Client: The target is chloramphenicol resistance protein: MKPVAVVLHGPTSAGKSSLARALQQRSDVPTFHVSLDAFVCMSRRRDMRSDEELNQALRLHLLNLESTLMRIAASHFEIVLDLVLRDPAALDECIAALSPRRTFVIGVTCPLEILEQRERARPDRGEGMARSQFGHPAYSRPYALRIDTSTCTPEEGARRIRAHVDAQRG

My starting binder is: SRYRRLRDEIMELAFSEDASDEEIVKAFFEVMSMYHEALEELRESGDPALAEELEELESDLKFLDDILVFFEPA

Folding the sequences together gives this model.
Amino acid sequence: MKPVAVVLHGPTSAGKSSLARALQQRSDVPTFHVSLDAFVCMSRRRDMRSDEELNQALRLHLLNLESTLMRIAASHFEIVLDLVLRDPAALDECIAALSPRRTFVIGVTCPLEILEQRERARPDRGEGMARSQFGHPAYSRPYALRIDTSTCTPEEGARRIRAHVDAQRG
Amino acid sequence: SRYRRLRDEIMELAFSEDASDEEIVKAFFEVMSMYHEALEELRESGDPALAEELEELESDLKFLDDILVFFEPA
Repeated sequence: MKPVAVVLHGPTSAGKSSLARALQQRSDVPTFHVSLDAFVCMSRRRDMRSDEELNQALRLHLLNLESTLMRIAASHFEIVLDLVLRDPAALDECIAALSPRRTFVIGVTCPLEILEQRERARPDRGEGMARSQFGHPAYSRPYALRIDTSTCTPEEGARRIRAHVDAQRG
Repeated sequence: SRYRRLRDEIMELAFSEDASDEEIVKAFFEVMSMYHEALEELRESGDPALAEELEELESDLKFLDDILVFFEPA
């Protein structure tokens, strides 16, 4: 079978990283878990001296992510990509970097009340992120499948995604 | 414009050594909420005389939304 990519797309605190790890562990083919956050962590935002410098850093992080996706996508390894990106053009560029590999974009969310509860339980996060992002147009796209993380464990969600992917590869 | 001043103020806060990530994120969402309300009003008006203001607000909001990744955990 030709290797695929799975993109997990949704707001912060929706459970994307846990679901990505479960999906990676379930795969019959060795799988890379890739996230934009891994690239962003290469820089320190507080060292930035202007708006323009922040934009330049973000652009480099996105270009490096895209280049990394292209390189892995040229291999036999499968990919799980974990993204909060709200800009549709940036998301489309990531998907294009995976071409010609078949790519499934999965919506990951949970009820707003649960997201807000998760935010309050994390001392390193500001409140209000989930409320601001909930209903954002970027998360209303026609996904291949939607996973509500309040209704299943990461392992159950991964099983549903794998079943959907296997049925479509067919 | 008034919204550009708010954007500049939030960026000053974002570069401050004294502000926590939590304070910065909260301020970002407050300002972005104001931008969303303003954009909703401008789009509902449909007034072509306001096209330049609409583009400016959209550009500022996109910038704020884009850089939020620097403050959000994975």

Consultant: Every structure and binding effect here is a model's plausible estimate, not a measurement.

Client: Tell me if Lys62Gln + Asp66Val compromises binding.

Consultant: Yes, predicted binding is compromised. Both replacements remove charges from the binder's third helix, but neither design docks convincingly, so contacts offer no explanation. The starting design stays as the reference.

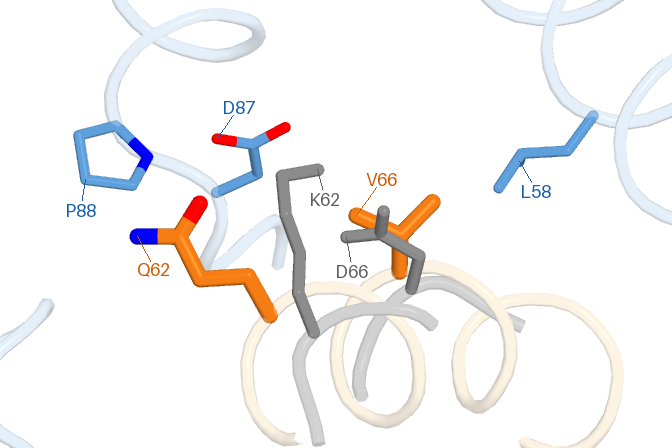
Lys62Gln + Asp66Val near target Leu58, Asp87 and Pro88, with old side chains gray, new ones orange and target residues blue. In every panel, a dashed line is a polar contact in that particular model; the text counts only contacts that most of the models share.

Client: How is the thermodynamic favourability of binding affected by Ser16Asp + Leu68Met + Phe71Glu?

Consultant: It is predicted to go down. A loop and the third helix gain acidic residues, and the helix loses an aromatic ring. With no reliable placement on the target, the cause is unclear. The reference stands.

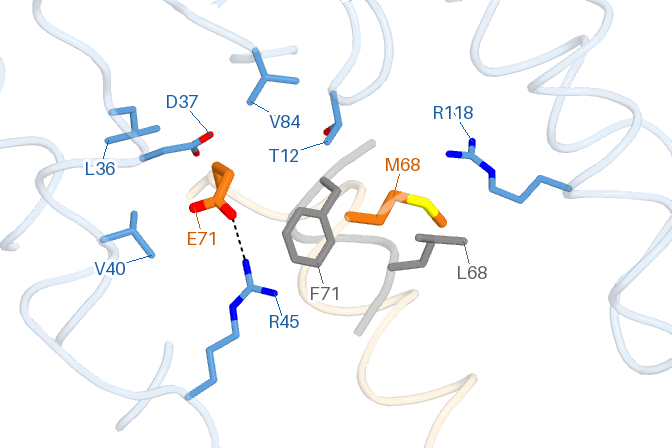
Leu68Met and Phe71Glu, with the old binder overlaid, near target Leu36, Val40 and Arg45.

Client: I'm worried Met11Tyr + Asp66Asn + Ala74Asn might wreck binding. Should I be?

Consultant: Yes, binding is predicted to worsen. These replacements fall in the first helix, third helix and tail. The binding position remains uncertain, so I can't single one out, and none is kept.

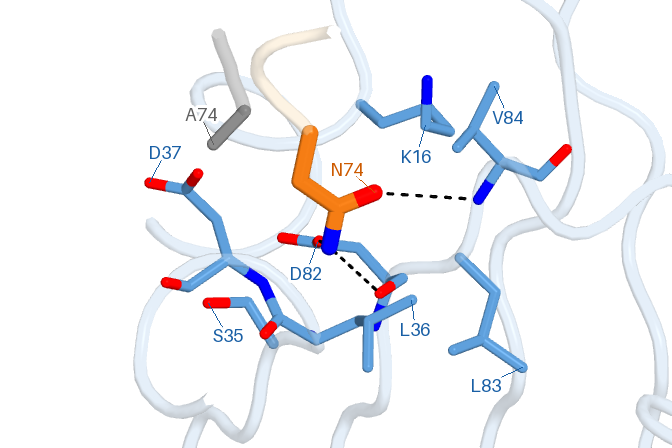
Ala74Asn near target Lys16, Asp37 and Asp82.

Client: Is it correct to say that the Phe15Tyr mutant outperforms the reference?

Consultant: Correct; it does in the model, and it becomes the reference. The binder now adopts a well-defined position. Tyr15, in its first helix, rests against the target's Met48, Arg49, Ser50, Asp51 and Leu54, hydrogen bonding to Asp51 and to the backbone of Ser50 and Asp51. Only a hydroxyl is added, which probably anchors the ring in this partly polar site.

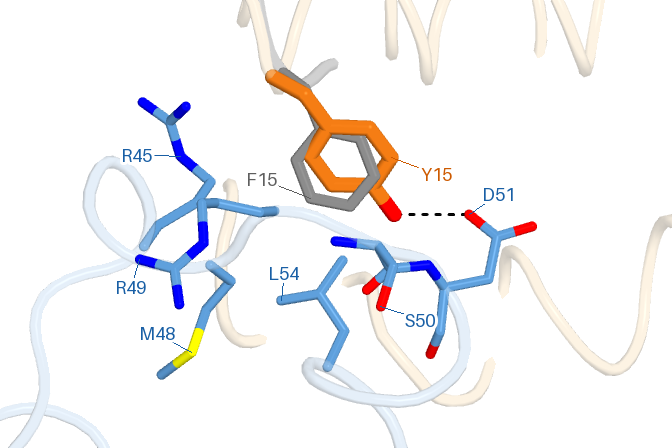
Phe15Tyr beside target Met48, Ser50, Asp51 and Leu54.

Client: Tell me if His36Asn + Leu39Ile + Glu72Leu compromises binding.

Consultant: Yes, severely, by prediction, so it is dropped. In the reference, the binder's second-helix His36 hydrogen bonds to the backbone of target Ser132, and Glu72 in its tail bonds to target Thr12. Leu39 has no lasting contact. The mutant no longer docks reliably, perhaps through losing those bonds, though the replacements can't be separated here.

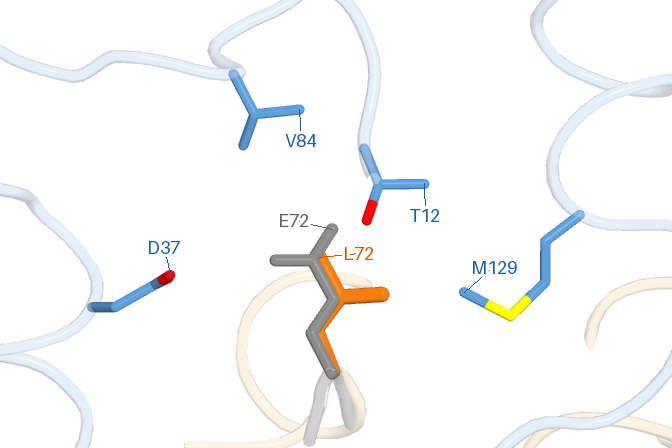
Glu72Leu near target Thr12, Val84 and Met129.

Client: How is the favourability of binding affected by Glu37Asp + Asp65Thr?

Consultant: It goes down in the model, and the reference stays. The binder's Asp65, in the third helix, forms a salt bridge and backbone hydrogen bond with target Arg86, and bonds to target His136. Neutral Thr65 merely leans on Arg86, and binder His36 also loses hold of target Ser132. Binder position 37 makes no lasting contact either way, so I suspect the lost charge.

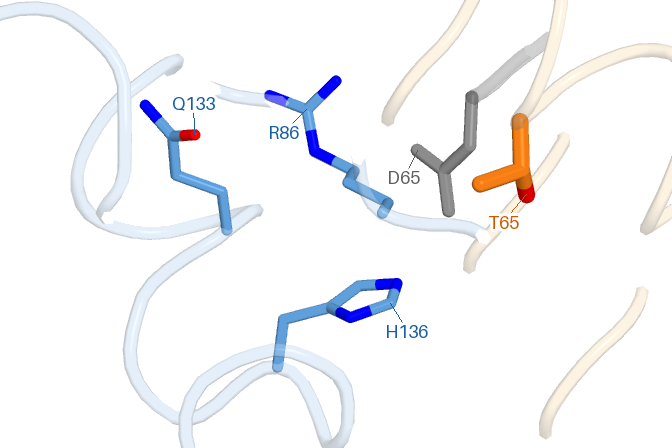
Asp65Thr near target Arg86, Gln133 and His136.

Client: Should I worry that Glu37Asp + Ala74Arg might wreck binding?

Consultant: No, it seems to leave predicted binding alone. Binder position 37 still has no partner. The terminal Ala74 only grazes target Arg122, whereas Arg74 reaches target Cys41. That gain may be offset by binder Tyr15 slipping off target Leu54 and Glu72 fitting less closely against Thr12. The reference is unchanged.

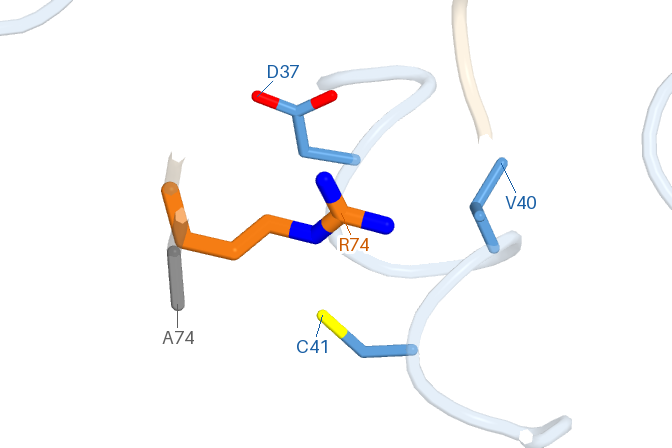
Ala74Arg near target Asp37, Val40 and Cys41.

Client: Is it correct that Glu17Asn + Ser33Asn + Glu72Leu outperforms the reference?

Consultant: Correct; it is predicted to, and all three carry forward. The binder's Ser33, in the second helix, only brushes target Gly128 and Ser132, while the longer Asn33 hydrogen bonds to both backbones. Leu72 gives up the bond to target Thr12 but still lies against it, and loop position 17 skims target Arg46 as before. Asn33 is the likeliest contributor, though it isn't isolated.

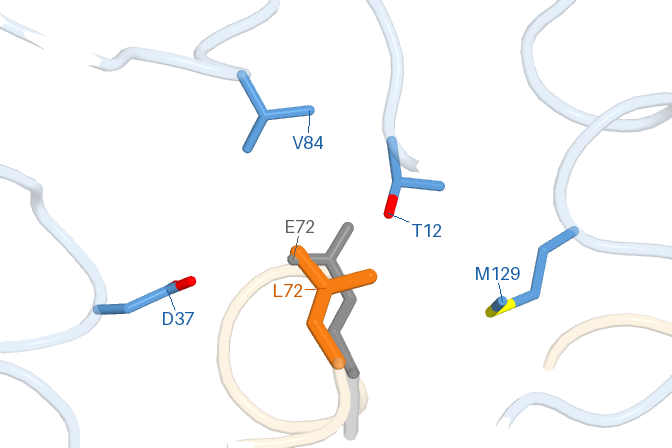
Glu72Leu beside target Thr12, Val84 and Met129.

Client: Tell me if Phe29Tyr + Val69Ile compromises binding.

Consultant: Yes, predicted binding suffers badly, so neither is kept. The binder's second-helix Phe29 touches target Gly128 and Met129; Tyr29 retains only Met129. Ile69, in the third helix, adds target Asp37 to valine's contacts with Leu36 and Val40. Binder Asn33 also loses its bond to Gly128, and Pro73 leaves target Arg125. The extra bulk may disturb a close fit.

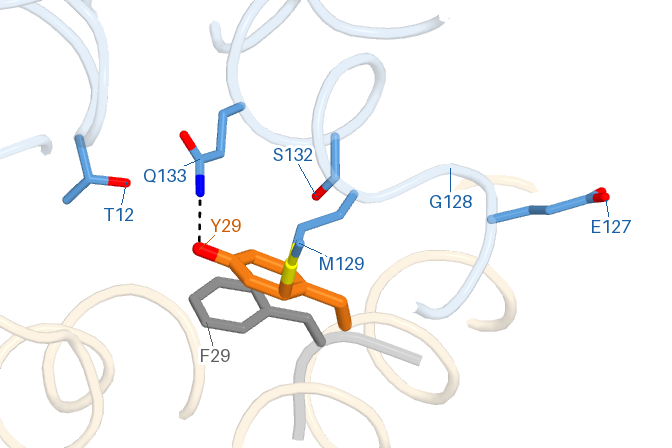
Phe29Tyr near target Gly128, Met129 and Ser132.

Client: What does His36Asn alone do to the favourability of binding?

Consultant: It is essentially unaffected in the model. The binder's His36 contacts target Ser132 and bonds to its backbone, while the shorter Asn36 hardly reaches it. Binder Asn33 may compensate by holding the same residue. The reference keeps histidine.

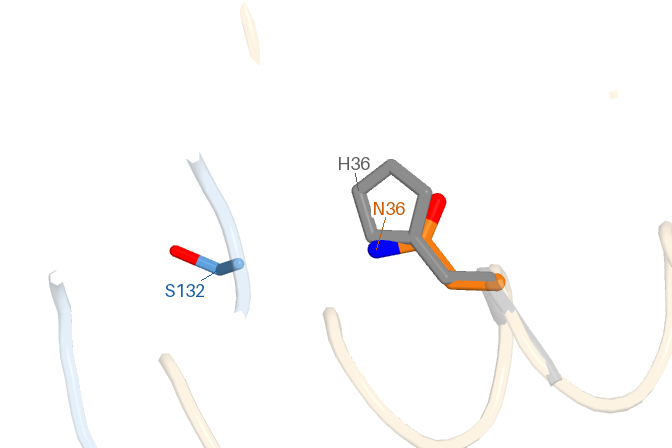
His36Asn beside target Ser132.

Client: I'm worried Asp65Thr by itself might wreck binding. Should I be?

Consultant: Yes, binding is predicted to worsen sharply. The binder loses the carboxylate that pairs with target Arg86 and His136, and no dependable docking remains. Threonine can't form that salt bridge, which suggests the charge is an anchor. Asp65 stays.

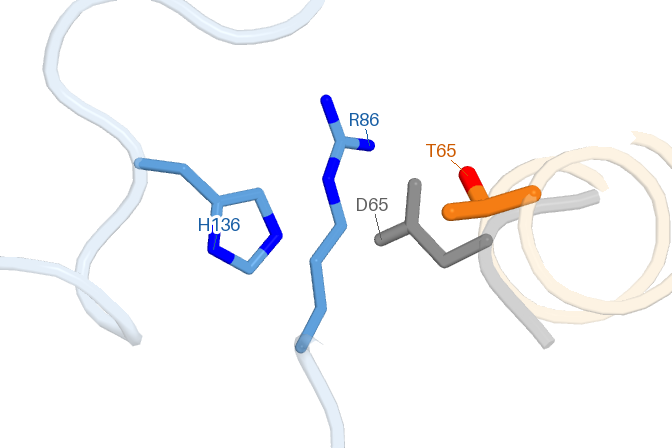
Asp65Thr overlaid on the earlier design's pose, near target Arg86 and His136.

Client: Is it correct that Ile67Val + Ala74Arg outperforms the reference?

Consultant: Correct; the prediction improves, making this the new reference. The binder's smaller Val67, in the third helix, preserves the hydrophobic contact with target Leu54. Ala74 has no regular partner here, but Arg74 meets target Cys41 and forms a salt bridge with target Asp37. That pairing may help, although Arg74 brings no net gain alongside Glu37Asp earlier, so Val67 may matter too.

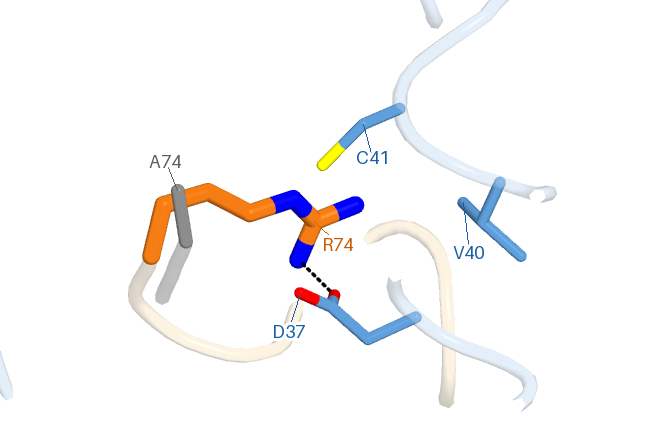
Ala74Arg beside target Asp37, Val40 and Cys41.

Client: Tell me if Met32Ile + Glu37Asp + Asp65Thr compromises binding.

Consultant: Yes, heavily in the model, and it is discarded. The binder's second-helix Met32 only grazes target Arg86, and Glu37 has no partner. The mutant has no settled position on the target. Losing Asp65's links to Arg86 and His136 could suffice, leaving the other replacements hard to judge.

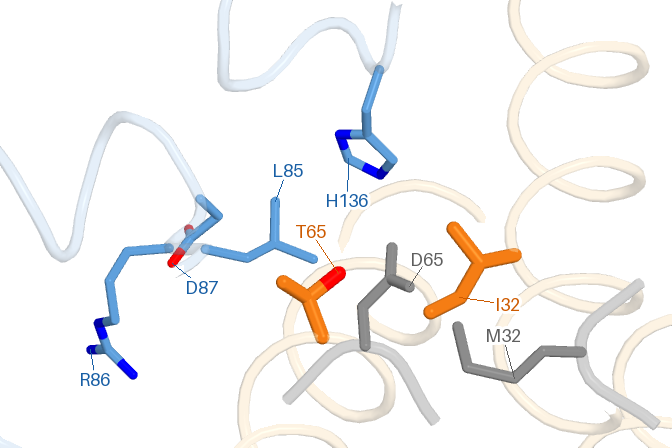
Asp65Thr and Met32Ile near target Arg86, Asp87 and His136.

Client: How does Asp65Thr alone affect the favourability of binding in this reference?

Consultant: It is predicted to fall steeply. Without the bonds to target Arg86 and His136, the binder again fails to dock convincingly. Val67 and Arg74 apparently can't compensate, so Asp65 remains.

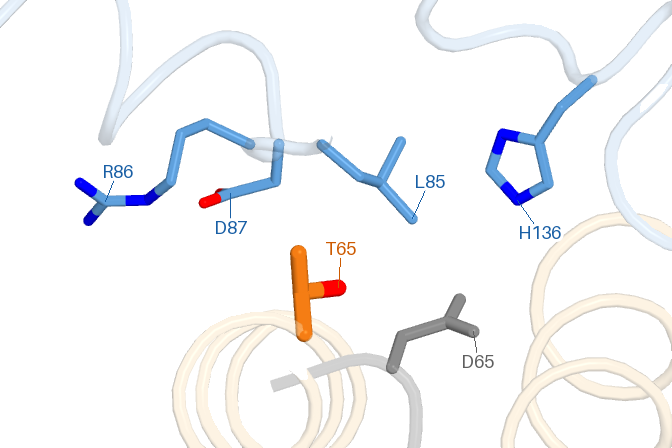
Asp65Thr near target Leu85, Arg86 and His136.

Client: Should I worry about His36Asn in this reference?

Consultant: Yes, predicted binding is much worse, so histidine stays. Asn36 loses target Ser132 altogether, binder Asp65 loses its bond to target His136, and Tyr15 sits less closely against target Asp51. The contacts don't reveal why the effects spread this time, but a replacement tolerated in one background can evidently be costly in another.

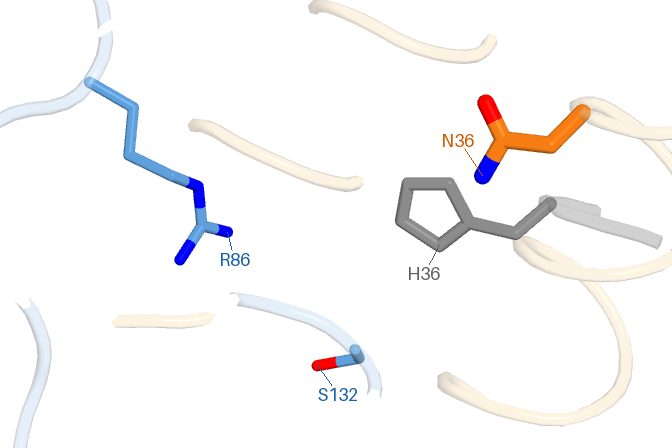
His36Asn near target Arg86 and Ser132.

Client: Is it correct that Ser20Pro + Glu37Asp + Leu68Ile outperforms the reference?

Consultant: Correct; it is modelled to bind better and becomes the reference. The binder's Asp37 now forms a salt bridge with target Arg131, which binder Asn33 also touches. Third-helix Ile68 keeps leucine's contact with target Arg86 and adds Gln133. Pro20, like serine, only skims target Arg46, though it may stiffen its loop. Asp37 finds no partner in earlier mutants, so the benefit may depend on the combination.

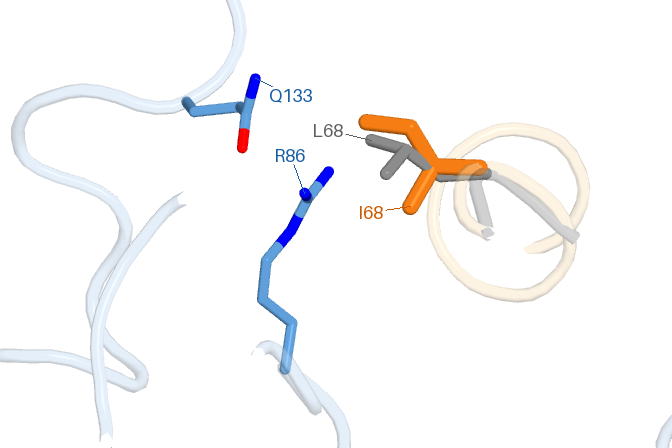
Leu68Ile beside target Arg86 and Gln133.

Client: Tell me if Phe29Tyr + His36Asn compromises binding.

Consultant: Yes, predicted binding weakens, and the reference holds. The binder's Tyr29 keeps target Met129 and adds Gly128, but Asn36 loses the backbone bond to target Ser132. Elsewhere, binder Tyr15 and Asn17 gain contacts while Ala14 loses its bond to target Arg45. The Ser132 loss is a plausible cause, though Tyr29 may contribute.

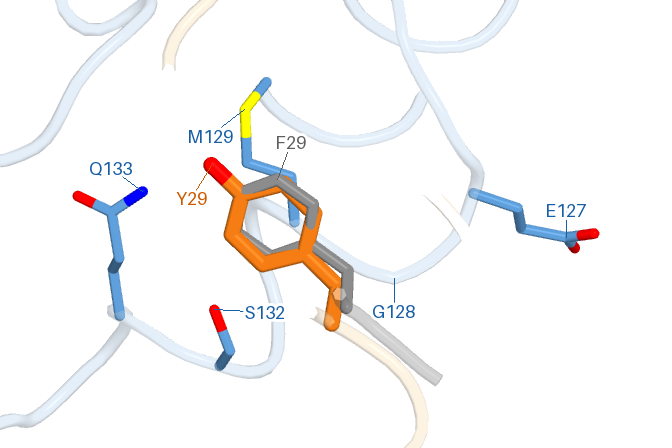
Phe29Tyr near target Gly128, Met129 and Ser132.

Client: Which design is best overall?

Consultant: The one combining Phe15Tyr + Glu17Asn + Ser20Pro + Ser33Asn + Glu37Asp + Ile67Val + Leu68Ile + Glu72Leu + Ala74Arg. It has a well-defined modelled interface and is predicted to bind far better than the start: SRYRRLRDEIMELAYSNDAPDEEIVKAFFEVMNMYHDALEELRESGDPALAEELEELESDLKFLDDVIVFFLPR

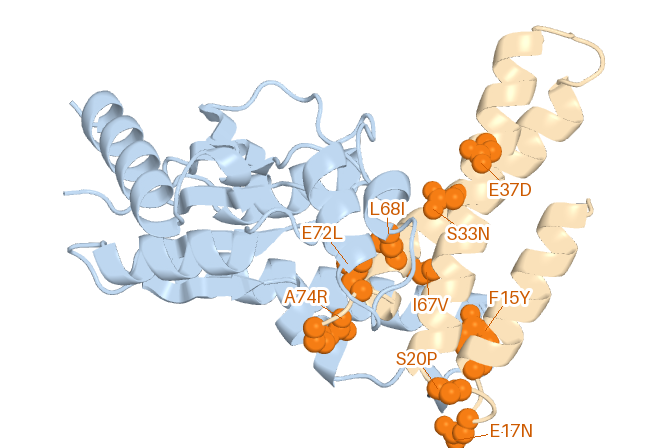
The final complex, with the target pale blue, the binder pale orange and side chains that differ from the start as orange spheres.

Client: What does this target want from a binder?

Consultant: The predictions most clearly favour two binder anchors, each tested alone: Tyr15, whose ring and hydroxyl suit the target surface around Asp51, and Asp65, whose carboxylate meets target Arg86 and His136.

They also favour side chains that can hydrogen bond to the target's backbone at Gly128 and Ser132, supplied by binder Asn33 and His36. Complementary charges surround these: binder Asp21 with target Arg45 and Arg46, Asp37 with Arg131, Arg7 with Asp51, and Lys62 with Asp87. Binder Arg74 ends up touching only target Cys41, so its salt bridge looks less dependable.

Hydrophobic side chains fill out the modelled interface: binder Phe29 on target Met129, Val67 on Leu54, Val69 on Leu36 and Val40, and Phe70 among Val40, Leu54 and Leu58. Their individual contributions aren't isolated.

The predictions argue against replacing binder Asp65 with neutral threonine, shortening His36 to asparagine despite its one tolerated outing, or enlarging Phe29 and Val69 together.